Improving a minibinder against an Actinomycetes flavin reductase family protein

Target sequence: MTSPAHETVGAEHLRRLLRRWATTVTVVTAAGDGRPFGFTATSFTSVSLRPPVMSFCVDRGSSSWTMLREAEHVAVHVLDAGQADLARTFATRGIDRFAATGWRPGPYGVPLLPRSLAWLVCHVSARIPAGDHVIVLAEPLEAQIGDGSPLLYHDGQYAALA

Starting binder: MEELRLRMRRLRTKDGRIKYQFIDLDTGIKASIRPDPRFPTEEAARERAEAILRIARKLRAAAQQ

All structures and outcomes here are computed predictions, not laboratory measurements.

Step 1. The binder mutation A56I ranks far worse than the starting design and is dropped. In the binder's helix, Ala56 lies against the target's Ile128, but with isoleucine there the binder has no reliable placement. Both residues are hydrophobic, so the likely problem is size: a branched side chain may not fit where a methyl group does.

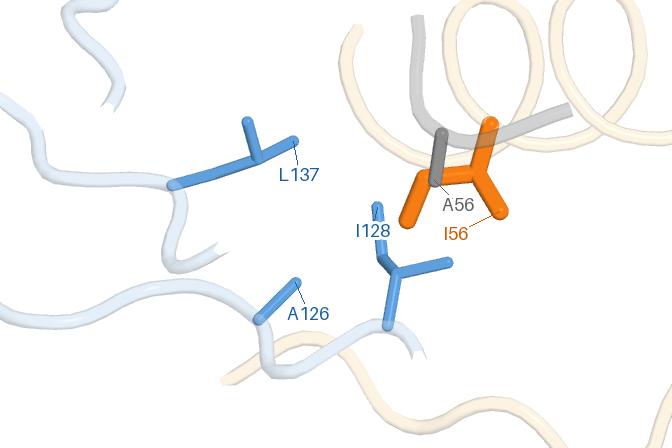
A56I near target Ala126, Ile128 and Leu137, with the old side chain gray, the new one orange and the target's residues blue. These views use one predicted model apiece and draw its polar contacts as dashes; some don't hold up in repeat predictions, and the text doesn't count them.

Step 2. Together, I29E and I55L are predicted to weaken binding and are not kept. The binder's strand residue Ile29 rests on target Ile128, and its helix residue Ile55 on target Val53 and Leu137. The variant's pose is uncertain. Putting a charge against Ile128 is the more obvious suspect, though leucine's different branching could also matter.

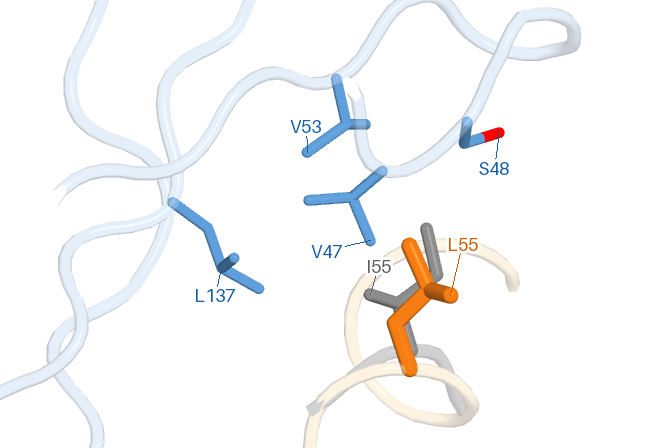
I55L beside target Val47, Ser48, Val53 and Leu137.

Step 3. With R48Y the ranking is about the same, so Arg48 stays. This binder helix residue packs against target Pro51 and forms a salt bridge with target Glu139. Tyrosine keeps the Pro51 contact and both touches and hydrogen-bonds to Glu139, while binder Arg38 picks up a salt bridge to that glutamate. Binder Ile52 shifts from Glu139 to target Ser125. The new polar contacts may offset the lost one.

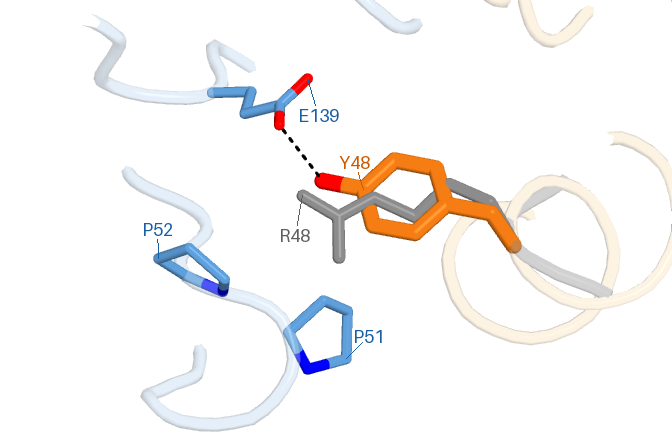
R48Y with target Pro51, Pro52 and Glu139.

Step 4. The pair I29A and R38Y comes out behind in the prediction and is set aside. No dependable pose emerges. Alanine removes most of the binder side chain that covers target Ile128, whereas the binder's loop residue Arg38 has no stable target contact to lose. Lost packing at position 29 is plausible, but the mutations are not separated.

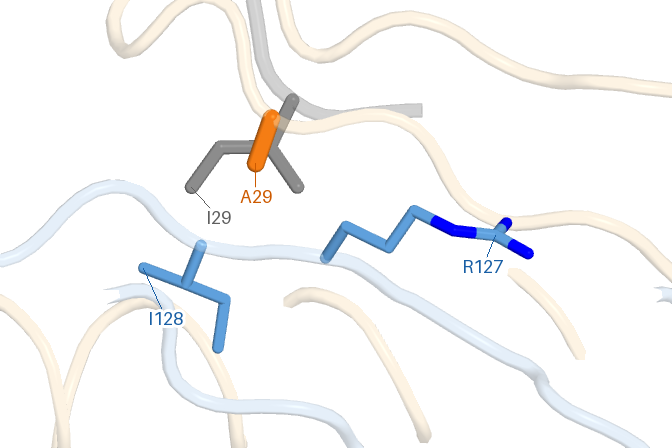
I29A next to target Arg127 and Ile128.

Step 5. K30R leaves predicted affinity essentially unchanged and is not adopted. On the binder's strand, lysine and arginine alike only graze target Ser125 and Ala126. Exchanging one long, positive side chain for another probably matters little with so little contact.

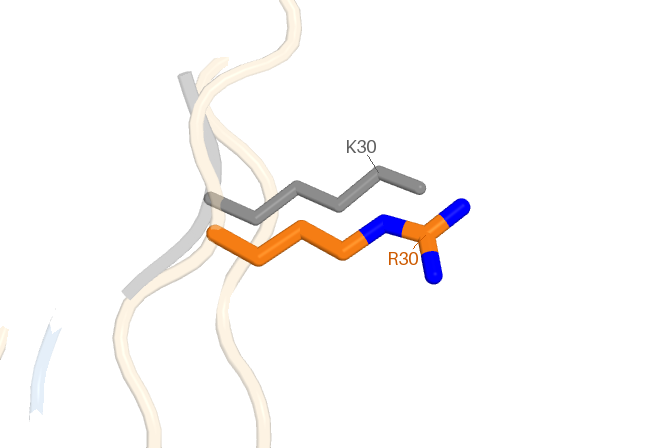
K30R, with no target residue close enough to be drawn.

Step 6. Predicted affinity falls with I29R and A31V, and the starting design remains the best design so far. The variant cannot be placed with confidence. Arginine brings a charge to where binder Ile29 meets target Ile128, and valine enlarges binder Ala31, which only brushes target Ser125. Every replacement of Ile29 so far has ranked worse, suggesting a need for hydrophobic bulk, although each has come with another mutation.

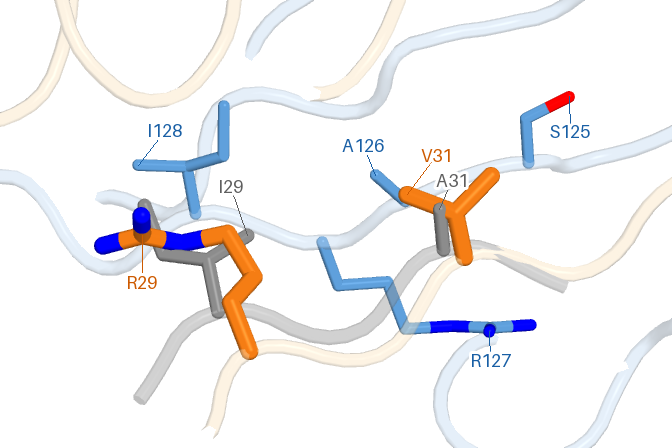
I29R and A31V alongside target Ser125, Ala126, Arg127 and Ile128.

Step 7. L59W ranks worse and is discarded. Leu59, on the binder's helix, nestles against target Ile128 and Ile135, while the tryptophan variant has no clear pose. The large, rigid indole ring is probably more than this hydrophobic patch can accommodate.

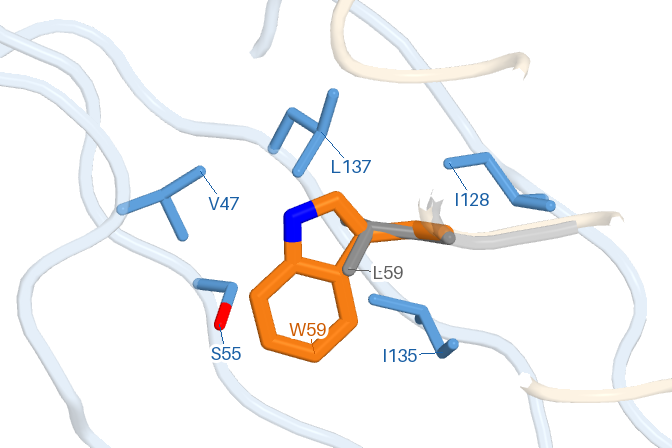
L59W among target Val47, Ser55, Ile128, Ile135 and Leu137.

Step 8. P40A is predicted to strengthen binding and gives a new best design so far. Neither proline nor alanine at this binder loop position makes a lasting target contact, although binder Ile52 now also touches target Ser125. Removing proline's backbone constraint may let the binder settle differently, but the contacts do not establish a cause.

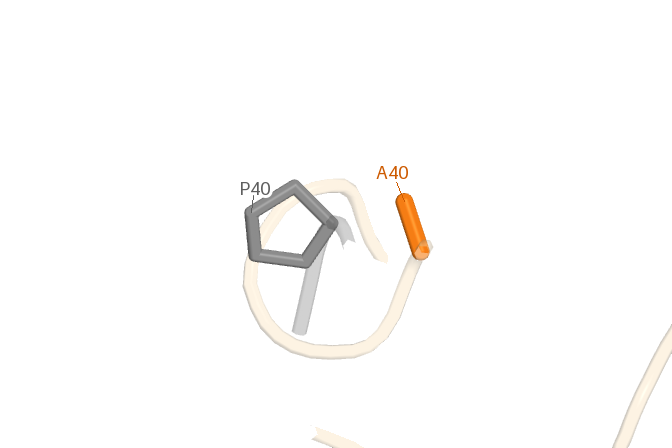
P40A, with no target residue near enough to appear.

Step 9. Added to the Ala40 design, R17K and R48K rank worse, so both arginines stay. Binder position 17 has no consistent target contact with either residue. Binder Lys48 keeps the salt bridge to target Glu139 but loses the packing on target Pro51, and binder Ile52 loses touch with Glu139. Arginine and tyrosine both reach Pro51, which suggests that a broad, flat end group serves here in a way that charge alone does not.

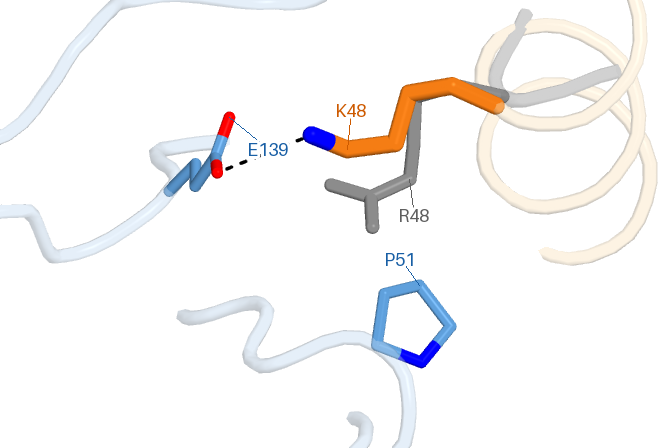
R48K with target Pro51 and Glu139.

Step 10. Combining R48M with A56F puts the design far behind in the prediction, and neither is retained. The binder's placement becomes unreliable. Methionine cannot reproduce binder Arg48's salt bridge to target Glu139, and phenylalanine puts a ring where binder Ala56 meets target Ile128. Crowding would agree with step 1, though either mutation could contribute.

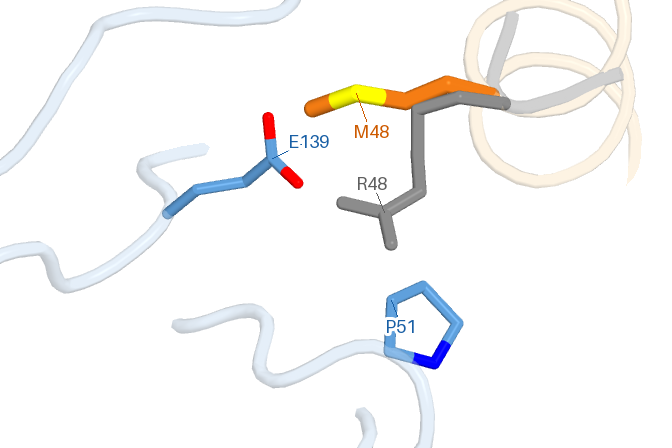
R48M near target Pro51 and Glu139, with the variant laid onto the earlier design's pose.

Step 11. I55E and R60E are predicted to weaken binding greatly and are dropped. In the best design so far, binder Ile55 packs against target Val53, and binder Arg60 just skims target Ile128. With both as glutamate, no convincing pose is found. Burying a carboxylate against Val53 would probably be costly, and the charge reversal at position 60 may add to the penalty.

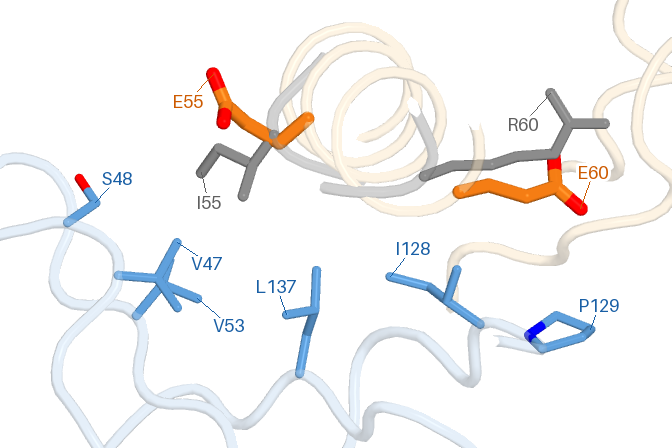
I55E and R60E with target Val47, Ser48, Val53, Ile128, Pro129 and Leu137.

Step 12. R17K with R34L ranks about level with the best design so far, which is left as it is. Binder position 17 again has no regular target contact. In the binder's loop, Arg34 lies against target His123 and Leu141, and leucine does the same. Aliphatic packing seems sufficient here, even without a charge.

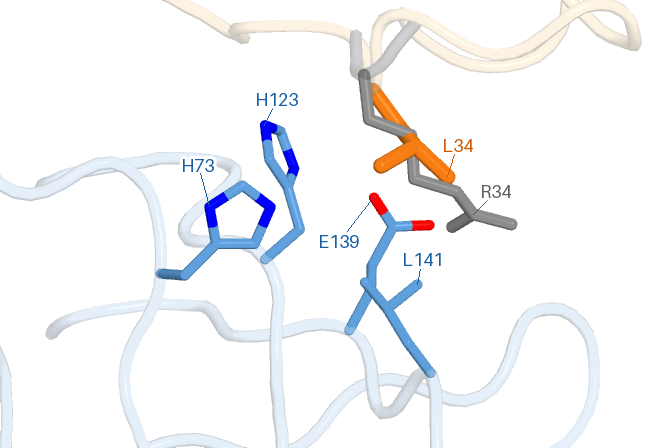
R34L beside target His73, His123, Glu139 and Leu141.

Step 13. Predicted affinity drops with K30Q and R34Y, so neither is carried forward. Binder Gln30, like the lysine, makes only glancing contact with target Ser125, Ala126 and Arg127. Binder Tyr34 keeps the contacts with target His123 and Leu141 and adds His73 and Tyr108. These contacts do not explain the decline, and they show that touching more of the target need not improve the ranking.

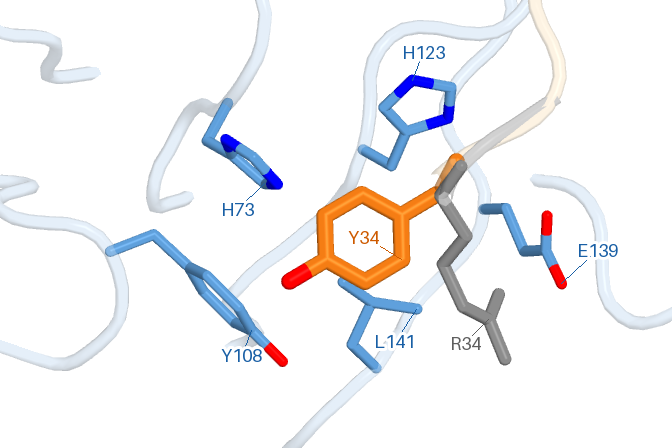
R34Y among target His73, Tyr108, His123, Glu139 and Leu141.

Step 14. A56V and L59V together come out behind and are not kept. Binder Val56 still touches target Ile128, and binder Val59 still meets Ile128 and Ile135. Nearby contacts change, however: binder Ile29 leaves Ile128, binder Ile52 leaves target Glu139, and binder Ile55 trades target Val53 for Pro51. Extra bulk at position 56 may nudge the helix out of place, in line with the earlier enlargements there.

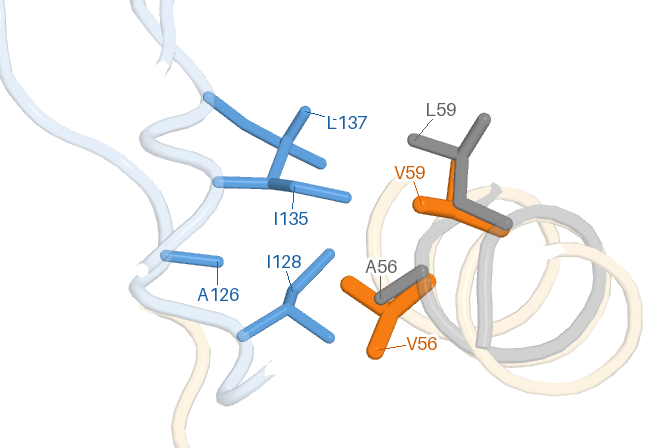
L59V and A56V with target Ala126, Ile128, Ile135 and Leu137.

Step 15. S32E and L59V together come out ahead, and both join P40A in the best design so far. On the binder's strand, Glu32 keeps serine's backbone hydrogen bond to target Ser125 and also packs against that residue. Binder Val59 maintains the contacts with target Ile128 and Ile135, while binder Ile55 gains target Ser48 and Pro51. The gain cannot be assigned to either mutation, but valine's presence here makes A56V the likelier cause of the loss in step 14.

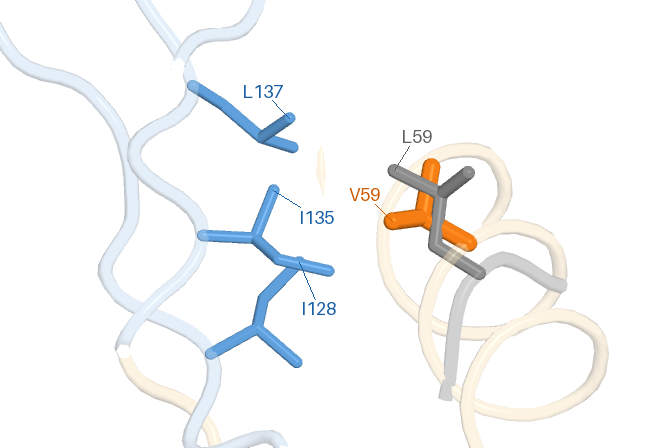
L59V against target Ile128, Ile135 and Leu137.

Step 16. The mutations I18L and A51I rank better and are both carried forward. Binder position 18, in a strand, has no persistent target contact before or after. In the binder's helix, Ile51 takes over alanine's contact with the target's Pro51, while binder Ile55 gives up its own contact there. A larger hydrophobic side chain may cover the proline ring more fully, though Leu18 could also help through the binder's fold.

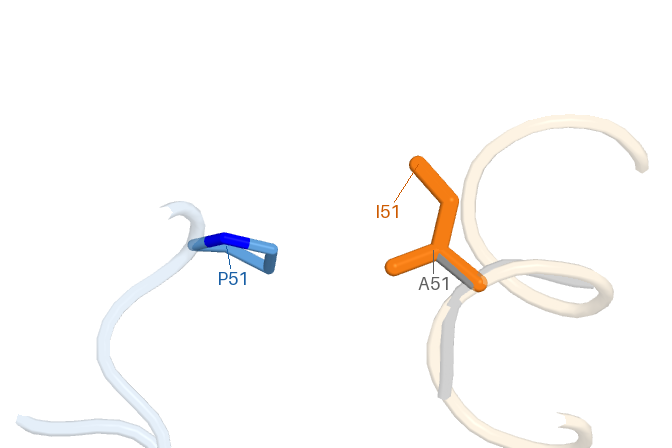
Binder mutation A51I beside the target's Pro51.

Step 17. With K30D and R60Y, predicted affinity falls sharply, and both are discarded. Binder Asp30 only grazes target Ser125, Ala126 and Arg127, as lysine does. Binder Tyr60 extends arginine's contact with target Ile128 to Pro129, and binder Ala63 reaches target Ala130, but binder Glu32 and Ile52 both stop packing on Ser125. That loss, or the removal of positive charges, may contribute, though the contacts do not clearly account for so large a fall.

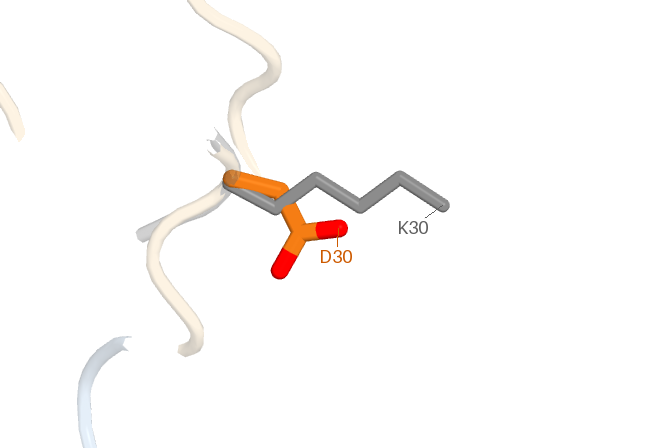
K30D, with no target residue within drawing range.

The best design overall comes from step 16 and carries I18L, S32E, P40A, A51I and L59V. It ranks far better than the start, and its interface is predicted with confidence.

Final binder: MEELRLRMRRLRTKDGRLKYQFIDLDTGIKAEIRPDPRFATEEAARERAEIILRIARKVRAAAQQ

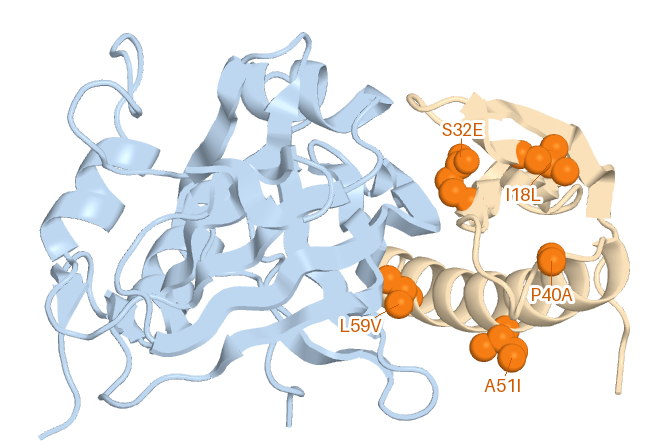
The whole final complex, with the target pale blue, the binder pale orange and the side chains that differ from the start as orange spheres.

For this target, the predictions favor closely fitted hydrophobic side chains on the strands bearing Val47, Val53, Ile128 and Ile135. Binder Ile29, Ala56, Val59 and Arg60 gather around target Ile128, with Val59 also reaching Val47 and Ile135, while binder Ile55 covers Val53. The favored pattern is isoleucine at 29 and 55, alanine at 56, and a modest aliphatic residue such as valine or leucine at 59.

Around that patch, the favored design has a backbone hydrogen bond from binder Glu32 to target Ser125, with binder Ile52 packed on Ser125 and Glu139. Binder Ile51 and Arg48 rest on target Pro51, and position 48 appears to need a side chain that both reaches the proline and bonds with Glu139, as arginine and tyrosine do. Binder Arg34 lies on target His123 and Leu141 and also forms a salt bridge with Glu139, although leucine seems tolerated there. Binder Lys14, never varied, hydrogen-bonds to target Glu70 and Glu72. Away from the interface, alanine is favored over proline at binder position 40.

The predictions argue most directly against enlarging binder Ala56 or placing tryptophan at 59. Less certainly, since the evidence comes from paired mutations, they disfavor shrinking Ile29, putting a charge at 29 or 55, using lysine or methionine at 48 or tyrosine at 34, and replacing the positive residues at 30 and 60 with uncharged or acidic ones.